The target is a ubiquitin-like domain-containing protein from Paramecium.

Target sequence: MNQRFKCCTNESIQDRFTIIVENHENDRDYIEVTLNEKIFDVKKRIFNQQINPAKSQLYFKRTKLQNDQTIKDCQLKQDSMVYIIYGDNISE

Starting nanobody: EVQLVESGGGLVQAGGSLRLSCVASGIDLESDLLAWYRQPPGNERDWVATIDDELELYADSVKGRFTVSRDNAKNTLYLQMNSLEPEDTATYYCWDWYEQIWGQGTLVTVSS

Predicted starting complex, target first:
């Protein structure tokens, strides 16, 4: 009675994992995230900088990640590679 | 057949200005993450500026002198370069993140 397996649902969903964030200079940071965390909050701790979420963008594959999305909404998982643009800029 | 074609390079005196263009075909540039890079003679390719639909970012060495922009109606990315210095001498390339493609480059030479 102790062996109940489902072929598709027996795996635990990893709630906490590491993503890899790379910038234009190929610097990498390794960021621990949780599934329900917002992209807005993740941006604030990349590179140990107070990155302004309104003045930065994250990209995963061919998709821009929106600040109000969760890590789960973006389908990020362990070792997902994301690209960030950020820093002081001159708005036009 | 996606292509990026840079133009507008040339010889200019220090303190001068030059505008580079990057014309895209086979894709629409609207909302794409686009960038300018440059490769000085004998050196690695360096980042210059990046633009998307919300942000413009510049390398510290060009901030306040260079302006990136785009004209979606002409499907063209621009780089306005002012107060040019001999250290700005390089081949300038445009780049599209979504397509992962580069243009052929345009040479800018800044004489003292």
């Amino acid at each position: 009675m102790n062996q109940r397996f489902k072929c598709c649902t027996n795996e635990s969903i990893q709630d906490r994992f590491t993503i890899i964030v790379e910038n234009h200079e190929n610097d990498r940071d390794y960021i621990e995230v949780t599934l329900n965390e917002k992209i807005f909050d993740v941006k604030k701790r990349i590179f140990n900088q107070q990155i302004n979420p309104a003045k930065s963008q994250l990209y995963f594959k061919r998709t821009k990640l929106q600040n109000d999305q969760t890590i789960k909404d973006c389908q990020l998982k362990q070792d997902s590679m994301v690209y960030i643009i950020y820093g002081d800029n001159i708005s036009e | 057949e996606v292509q990026l074609v840079e133009s507008g390079g040339g010889l200019v005196q220090a303190g001068g200005s030059l505008r580079l263009s990057c014309v895209a075909s086979g894709i629409d540039l609207e909302s794409d993450l686009l960038a300018w890079y440059r490769q000085p003679p004998g050196n690695e390719r360096d980042w210059v500026a990046t633009i998307d639909d919300e942000l413009e970012l510049y390398a510290d060495s060009v901030k306040g002198r260079f302006t990136v922009s785009r004209d979606n109606a002409k499907n063209t990315l621009y780089l306005q370069m002012n107060s040019l210095e001999p250290e700005d001498t390089a081949t300038y390339y445009c780049w599209d993140w979504y397509e992962q493609i580069w243009g052929q480059g345009t040479l800018v030479t800044v004489s003292s």

All structures and effects on binding here are computed predictions, not measurements.

The first variant carries Ser31Gly in the nanobody's CDR1 loop (numbering is sequential along each chain), where the serine has no consistent contact with the target. Predicted affinity is essentially unchanged, so the starting design remains the running best. The glycine only grazes target Arg62, while the nanobody shifts and loses some packing against target Tyr59 and Tyr86.

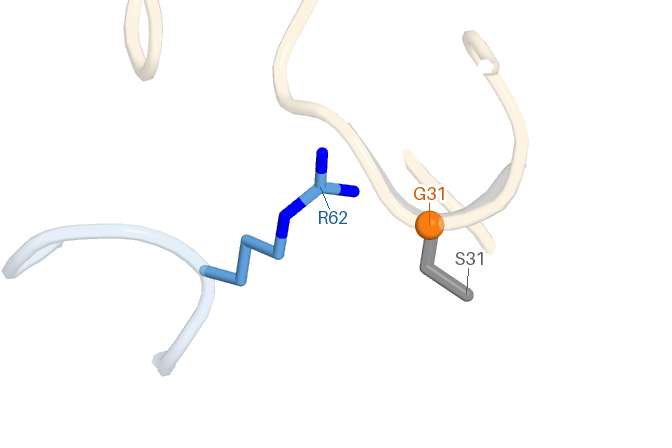
Ser31Gly near target Arg62, with the old binder overlaid on the new pose, the old side chain in gray, the new residue in orange and the target in blue. Throughout, dashed lines are the polar contacts of just the one model drawn; a bond that most other predictions lack is treated as absent in the text.

Next, Leu33Phe in CDR1 is paired with Tyr58Ile in CDR2. Leu33 rests against target Tyr59, Tyr83 and Ile85, whereas Tyr58 has no regular partner. The pair is predicted to diminish binding. No reliable binding pose emerges, so there are no contacts to show which mutation is responsible.

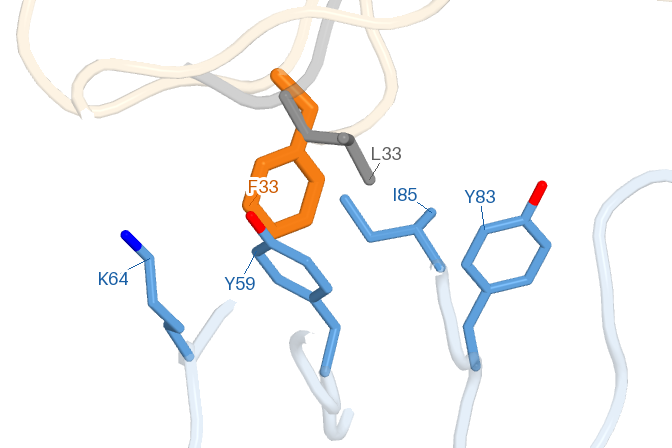
Leu33Phe overlaid on the earlier pose, with target Tyr59, Lys64, Tyr83 and Ile85.

Thr50Lys changes a CDR2 residue that just brushes target Ile85. Predicted affinity falls. The variant cannot be placed on the target with confidence, but a long, charged lysine is plausibly a poor neighbor for a hydrophobic isoleucine.

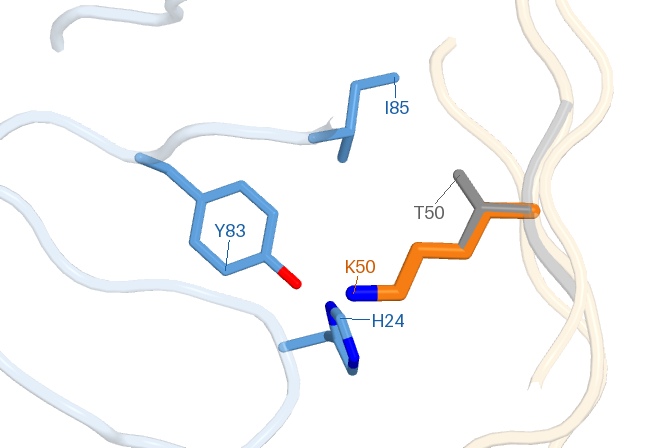
Thr50Lys overlaid on the earlier pose, with target His24, Tyr83 and Ile85.

In CDR3, Tyr98Asp replaces a tyrosine that lies against target Arg62 and hydrogen-bonds to it through its own backbone. This variant is inferior by the score, and its pose is uncertain. Although aspartate could in principle pair with arginine, the broad packing surface of the ring seems to be worth more.

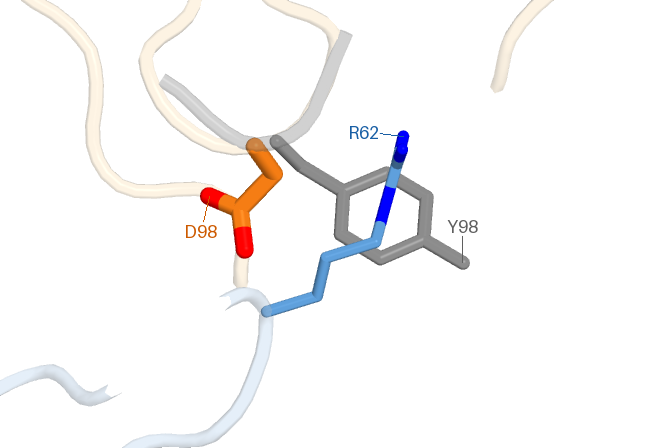
Tyr98Asp overlaid on the earlier pose, beside target Arg62.

Glu54Arg and Glu56Lys reverse two charges in CDR2. Glu54 hydrogen-bonds to target Gln57, while Glu56 makes no lasting contact. Together the mutations are predicted to boost binding, and this variant becomes the running best. Arg54 lies along target Glu92 and forms a salt bridge with it, and Lys56 makes a backbone-to-backbone hydrogen bond with target Ser91. Nanobody Trp95 also gains packing against target Tyr83. The new hold on the target's C-terminal tail probably outweighs the cost of putting Arg54 near the positively charged target Lys64, though the two mutations cannot be credited separately here.

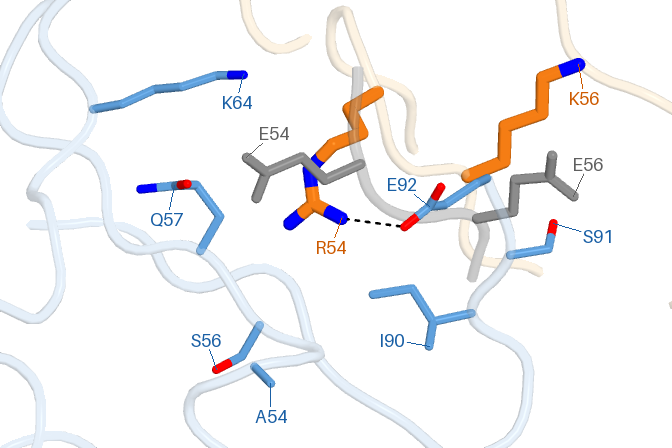
Glu54Arg and Glu56Lys, with target residues including Gln57, Lys64, Ser91 and Glu92.

On that background, Trp97Gln swaps out a bulky CDR3 residue that presses against target Met81, Val82 and Tyr83. Predicted affinity rises, and the mutation is carried forward. Of those partners, Gln97 keeps only Tyr83. Elsewhere, nanobody Asp28 and Arg54 gain hydrogen bonds to target Arg62 and Ala54, respectively, while nanobody Glu99 loses its salt bridge to Arg62. A smaller side chain may let the other loops settle more favorably.

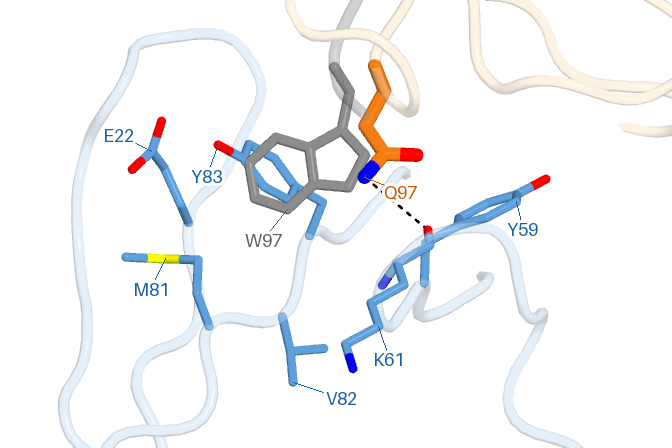
Trp97Gln, with target residues including Lys61, Met81, Val82 and Tyr83.

Leu29Ile alters a CDR1 residue with no stable target contact. Predicted binding holds level, and the running best keeps its leucine. Isoleucine does not engage the target either, and nearby changes amount to target Arg62 trading nanobody Ile27 and Asp28 for Glu99.

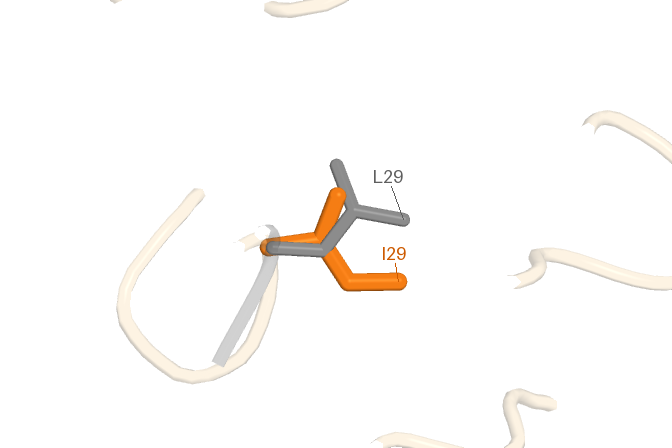
Leu29Ile, with no target residue close enough to be drawn.

Thr50Val revisits the CDR2 threonine, which by now sits against target Ile85. The variant is superior by the score and becomes the running best. Valine touches both Ile85 and target His24, although nanobody Leu57 loses its contact with Ile85. Valine has nearly the shape of threonine, with a methyl in place of the hydroxyl. Taken with the lysine result, this suggests that the site prefers a compact, nonpolar side chain.

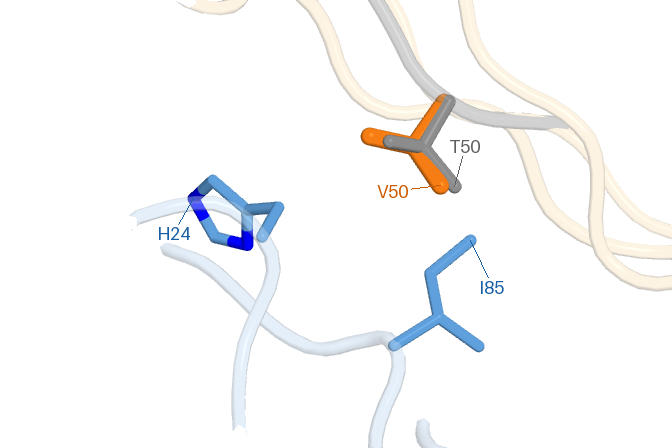
Thr50Val beside target His24 and Ile85.

Lys56Thr in CDR2 comes together with Gln97Asn in CDR3. In the running best, Lys56 bonds backbone to backbone with target Ser91, while Gln97 touches target Tyr83 and now also hydrogen-bonds to the backbone of target Lys61. Predicted affinity falls sharply. Thr56 keeps the backbone bond and adds another hydrogen bond to Ser91, but nanobody Arg54 stops packing against target Glu92. Asn97 still meets Tyr83 but loses the bond to Lys61, perhaps because it is a carbon shorter. Either mutation could be behind the drop.

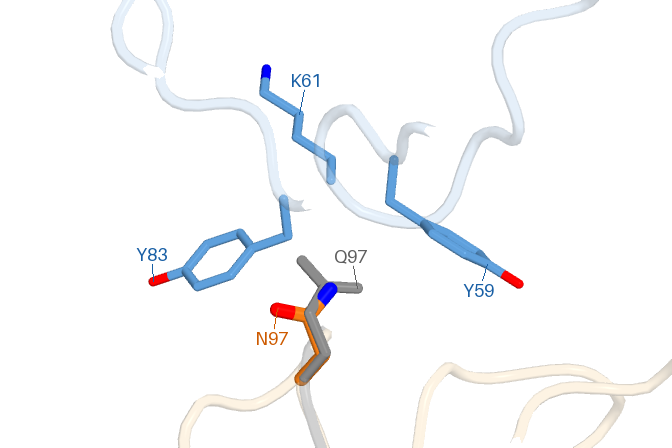
Gln97Asn with target Tyr59, Lys61 and Tyr83.

Asp52Ile replaces a CDR2 aspartate that both touches and hydrogen-bonds to target Tyr59. The mutation is predicted to diminish binding greatly. Isoleucine still contacts the tyrosine, but its side chain cannot hydrogen-bond. The pose shifts, and nanobody Leu33 leaves target Tyr59 and Ile85 for Tyr83. The aspartate's directional bond likely helps hold the interface in register.

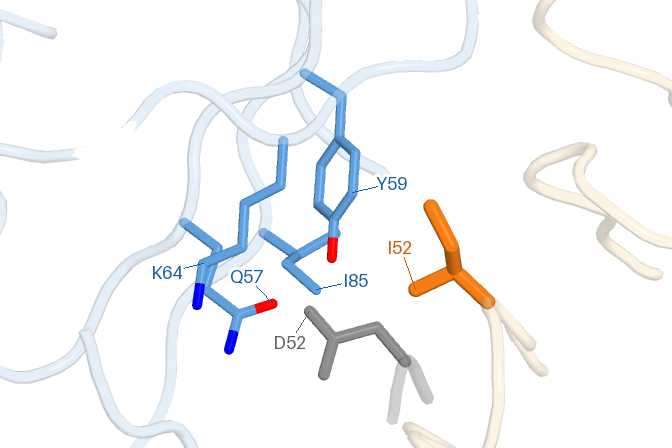
Asp52Ile with target Gln57, Tyr59, Lys64 and Ile85.

Arg54His changes the CDR2 arginine that pairs with target Glu92 and hydrogen-bonds to the backbone of target Ala54. By the score, the result is inferior to the running best. Histidine makes only glancing contact with target Lys64, Ser91 and Glu92. Shorter and mostly uncharged, it apparently cannot stand in for arginine, which supports a role for Arg54 in the earlier gain.

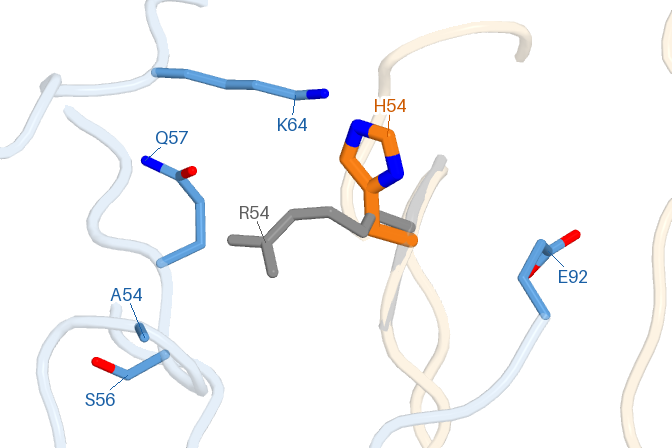
Arg54His with target Ala54, Ser56, Gln57, Lys64 and Glu92.

Back in CDR1, Ser31Asn replaces a serine whose backbone now hydrogen-bonds to target Tyr59. Predicted affinity stays about where it was, and the mutation is not kept. Asn31 only skims Tyr59, and nanobody Gln97 loses its bond to target Lys61. Neither bond seems essential, so losing the latter is unlikely to be the whole explanation for the Lys56Thr and Gln97Asn result.

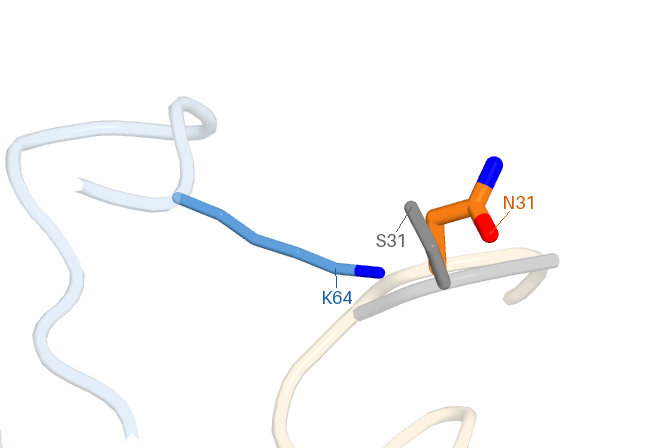
Ser31Asn shown with target Lys64.

Leu33Phe now appears alone, at a CDR1 leucine nestled against target Tyr59 and Ile85. Predicted affinity falls. The phenylalanine keeps both partners and adds target Tyr83 and Ile84, but nanobody Trp95 loses its own contact with Tyr83. The larger ring may crowd a patch that leucine already fits, so touching more residues need not mean packing better.

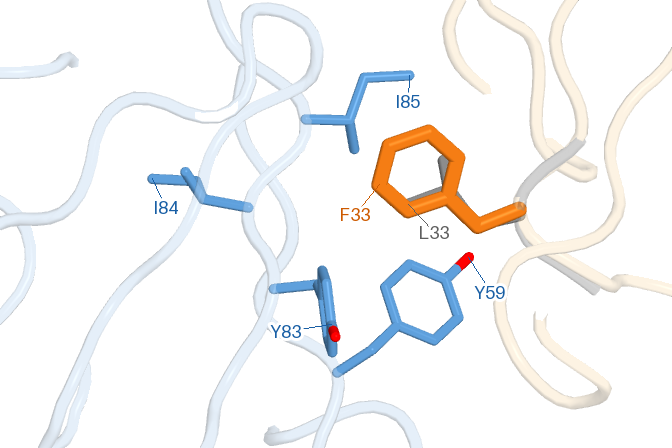
Leu33Phe with target Tyr59, Tyr83, Ile84 and Ile85.

Glu30Ser and Asp32Glu alter two acidic CDR1 residues. Glu30 has no steady partner, while Asp32 forms a salt bridge with target Arg62. The variant is comparable by the score, leaving the running best in place. Ser30 stays unengaged, and Glu32 preserves the bridge while packing against the arginine. Arg62 also gains nanobody Glu99 as a partner and loses Asp28. Charge may matter more than length at position 32.

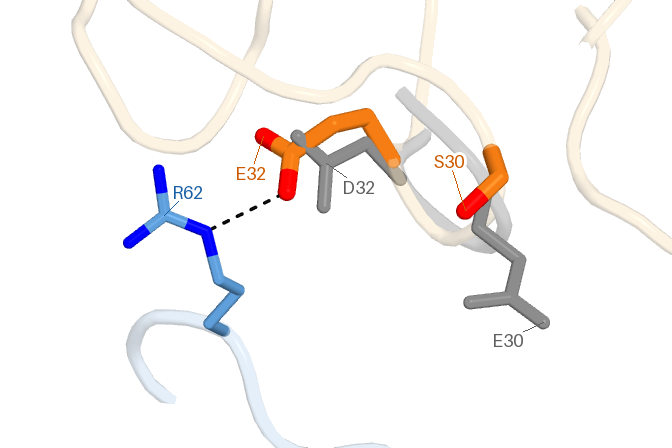
Asp32Glu and Glu30Ser with target Arg62.

Another variant combines Ser31Asn with Asp32Glu, changing the residues that bond to target Tyr59 and Arg62, respectively. Predicted binding shows no real change, and neither mutation is adopted. Asn31 again makes only faint contact with Tyr59, and Glu32 maintains the salt bridge. This stretch of CDR1 appears to tolerate modest substitutions.

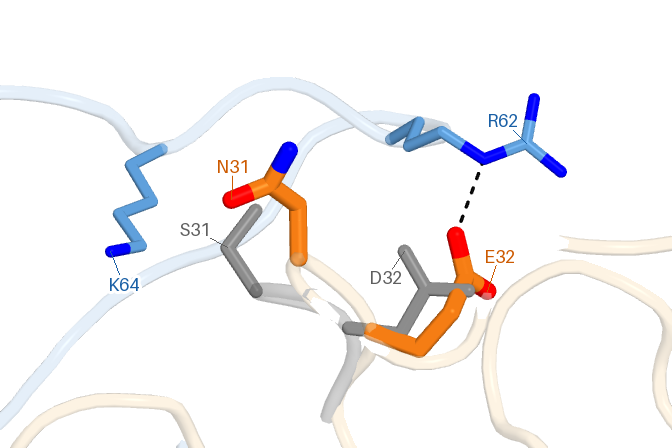
Asp32Glu and Ser31Asn with target Arg62 and Lys64.

Val50Thr in CDR2 is paired with Gln97Leu in CDR3. Val50 sits against target His24 and Ile85, while Gln97 contacts target Tyr83 and the backbone of target Lys61. This variant is far inferior by the score. Thr50 loses His24, and Leu97 lies against target Tyr59 and Tyr83 without the hydrogen bond. Nanobody Asp28 and Asp32 also lose their bonds to target Arg62. Threonine has already fared worse than valine, so it probably explains some of the fall. Leucine may add to it by changing how the nanobody meets the loop around Arg62, but its effect is not isolated.

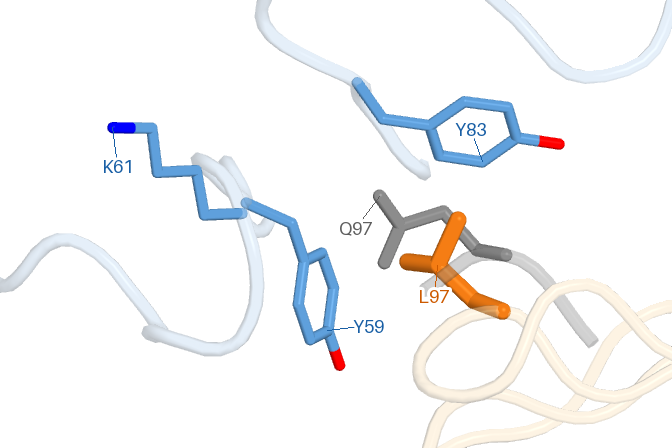
Gln97Leu with target Tyr59, Lys61 and Tyr83.

The best design overall carries Thr50Val, Glu54Arg, Glu56Lys and Trp97Gln. It is far superior to the starting nanobody by the score, and its interface is predicted with confidence.

Final sequence: EVQLVESGGGLVQAGGSLRLSCVASGIDLESDLLAWYRQPPGNERDWVAVIDDRLKLYADSVKGRFTVSRDNAKNTLYLQMNSLEPEDTATYYCWDQYEQIWGQGTLVTVSS

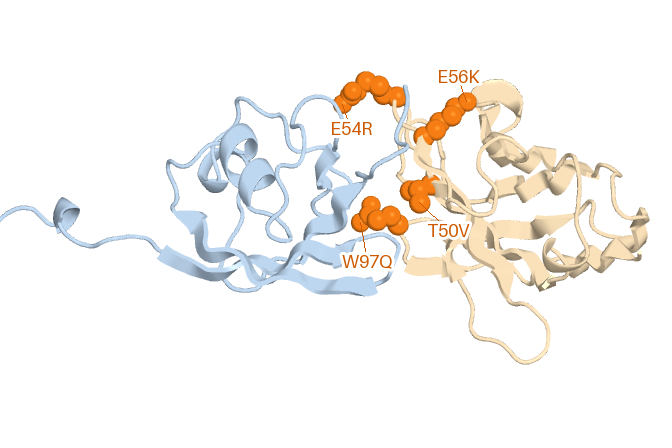
The whole final complex, with the target in pale blue, the nanobody in pale orange and the side chains that differ from the start as orange spheres.

Against this target, the predictions favor modestly sized nonpolar side chains over the patch formed by target His24, Tyr59 and Ile85: leucine at nanobody position 33 and valine at 50. Beside them, they favor an aspartate at 52 that hydrogen-bonds to Tyr59. The target's tail is best met by a long, positive arginine at nanobody position 54, reaching Glu92, while the neighboring Lys56 engages target Ser91 through its backbone.

In CDR3, the predictions prefer glutamine to tryptophan at 97, next to target Tyr83, and tyrosine to aspartate at 98, against target Arg62. Either acidic residue at nanobody position 32 can pair with that arginine, and positions 29 to 31 tolerate the substitutions tried.

The changes to avoid in the nanobody, as modelled, are a bulky ring at 33, lysine or a return to threonine at 50, isoleucine at 52 and histidine at 54. Asparagine and leucine at 97 also deserve caution, although each appears only alongside a second mutation.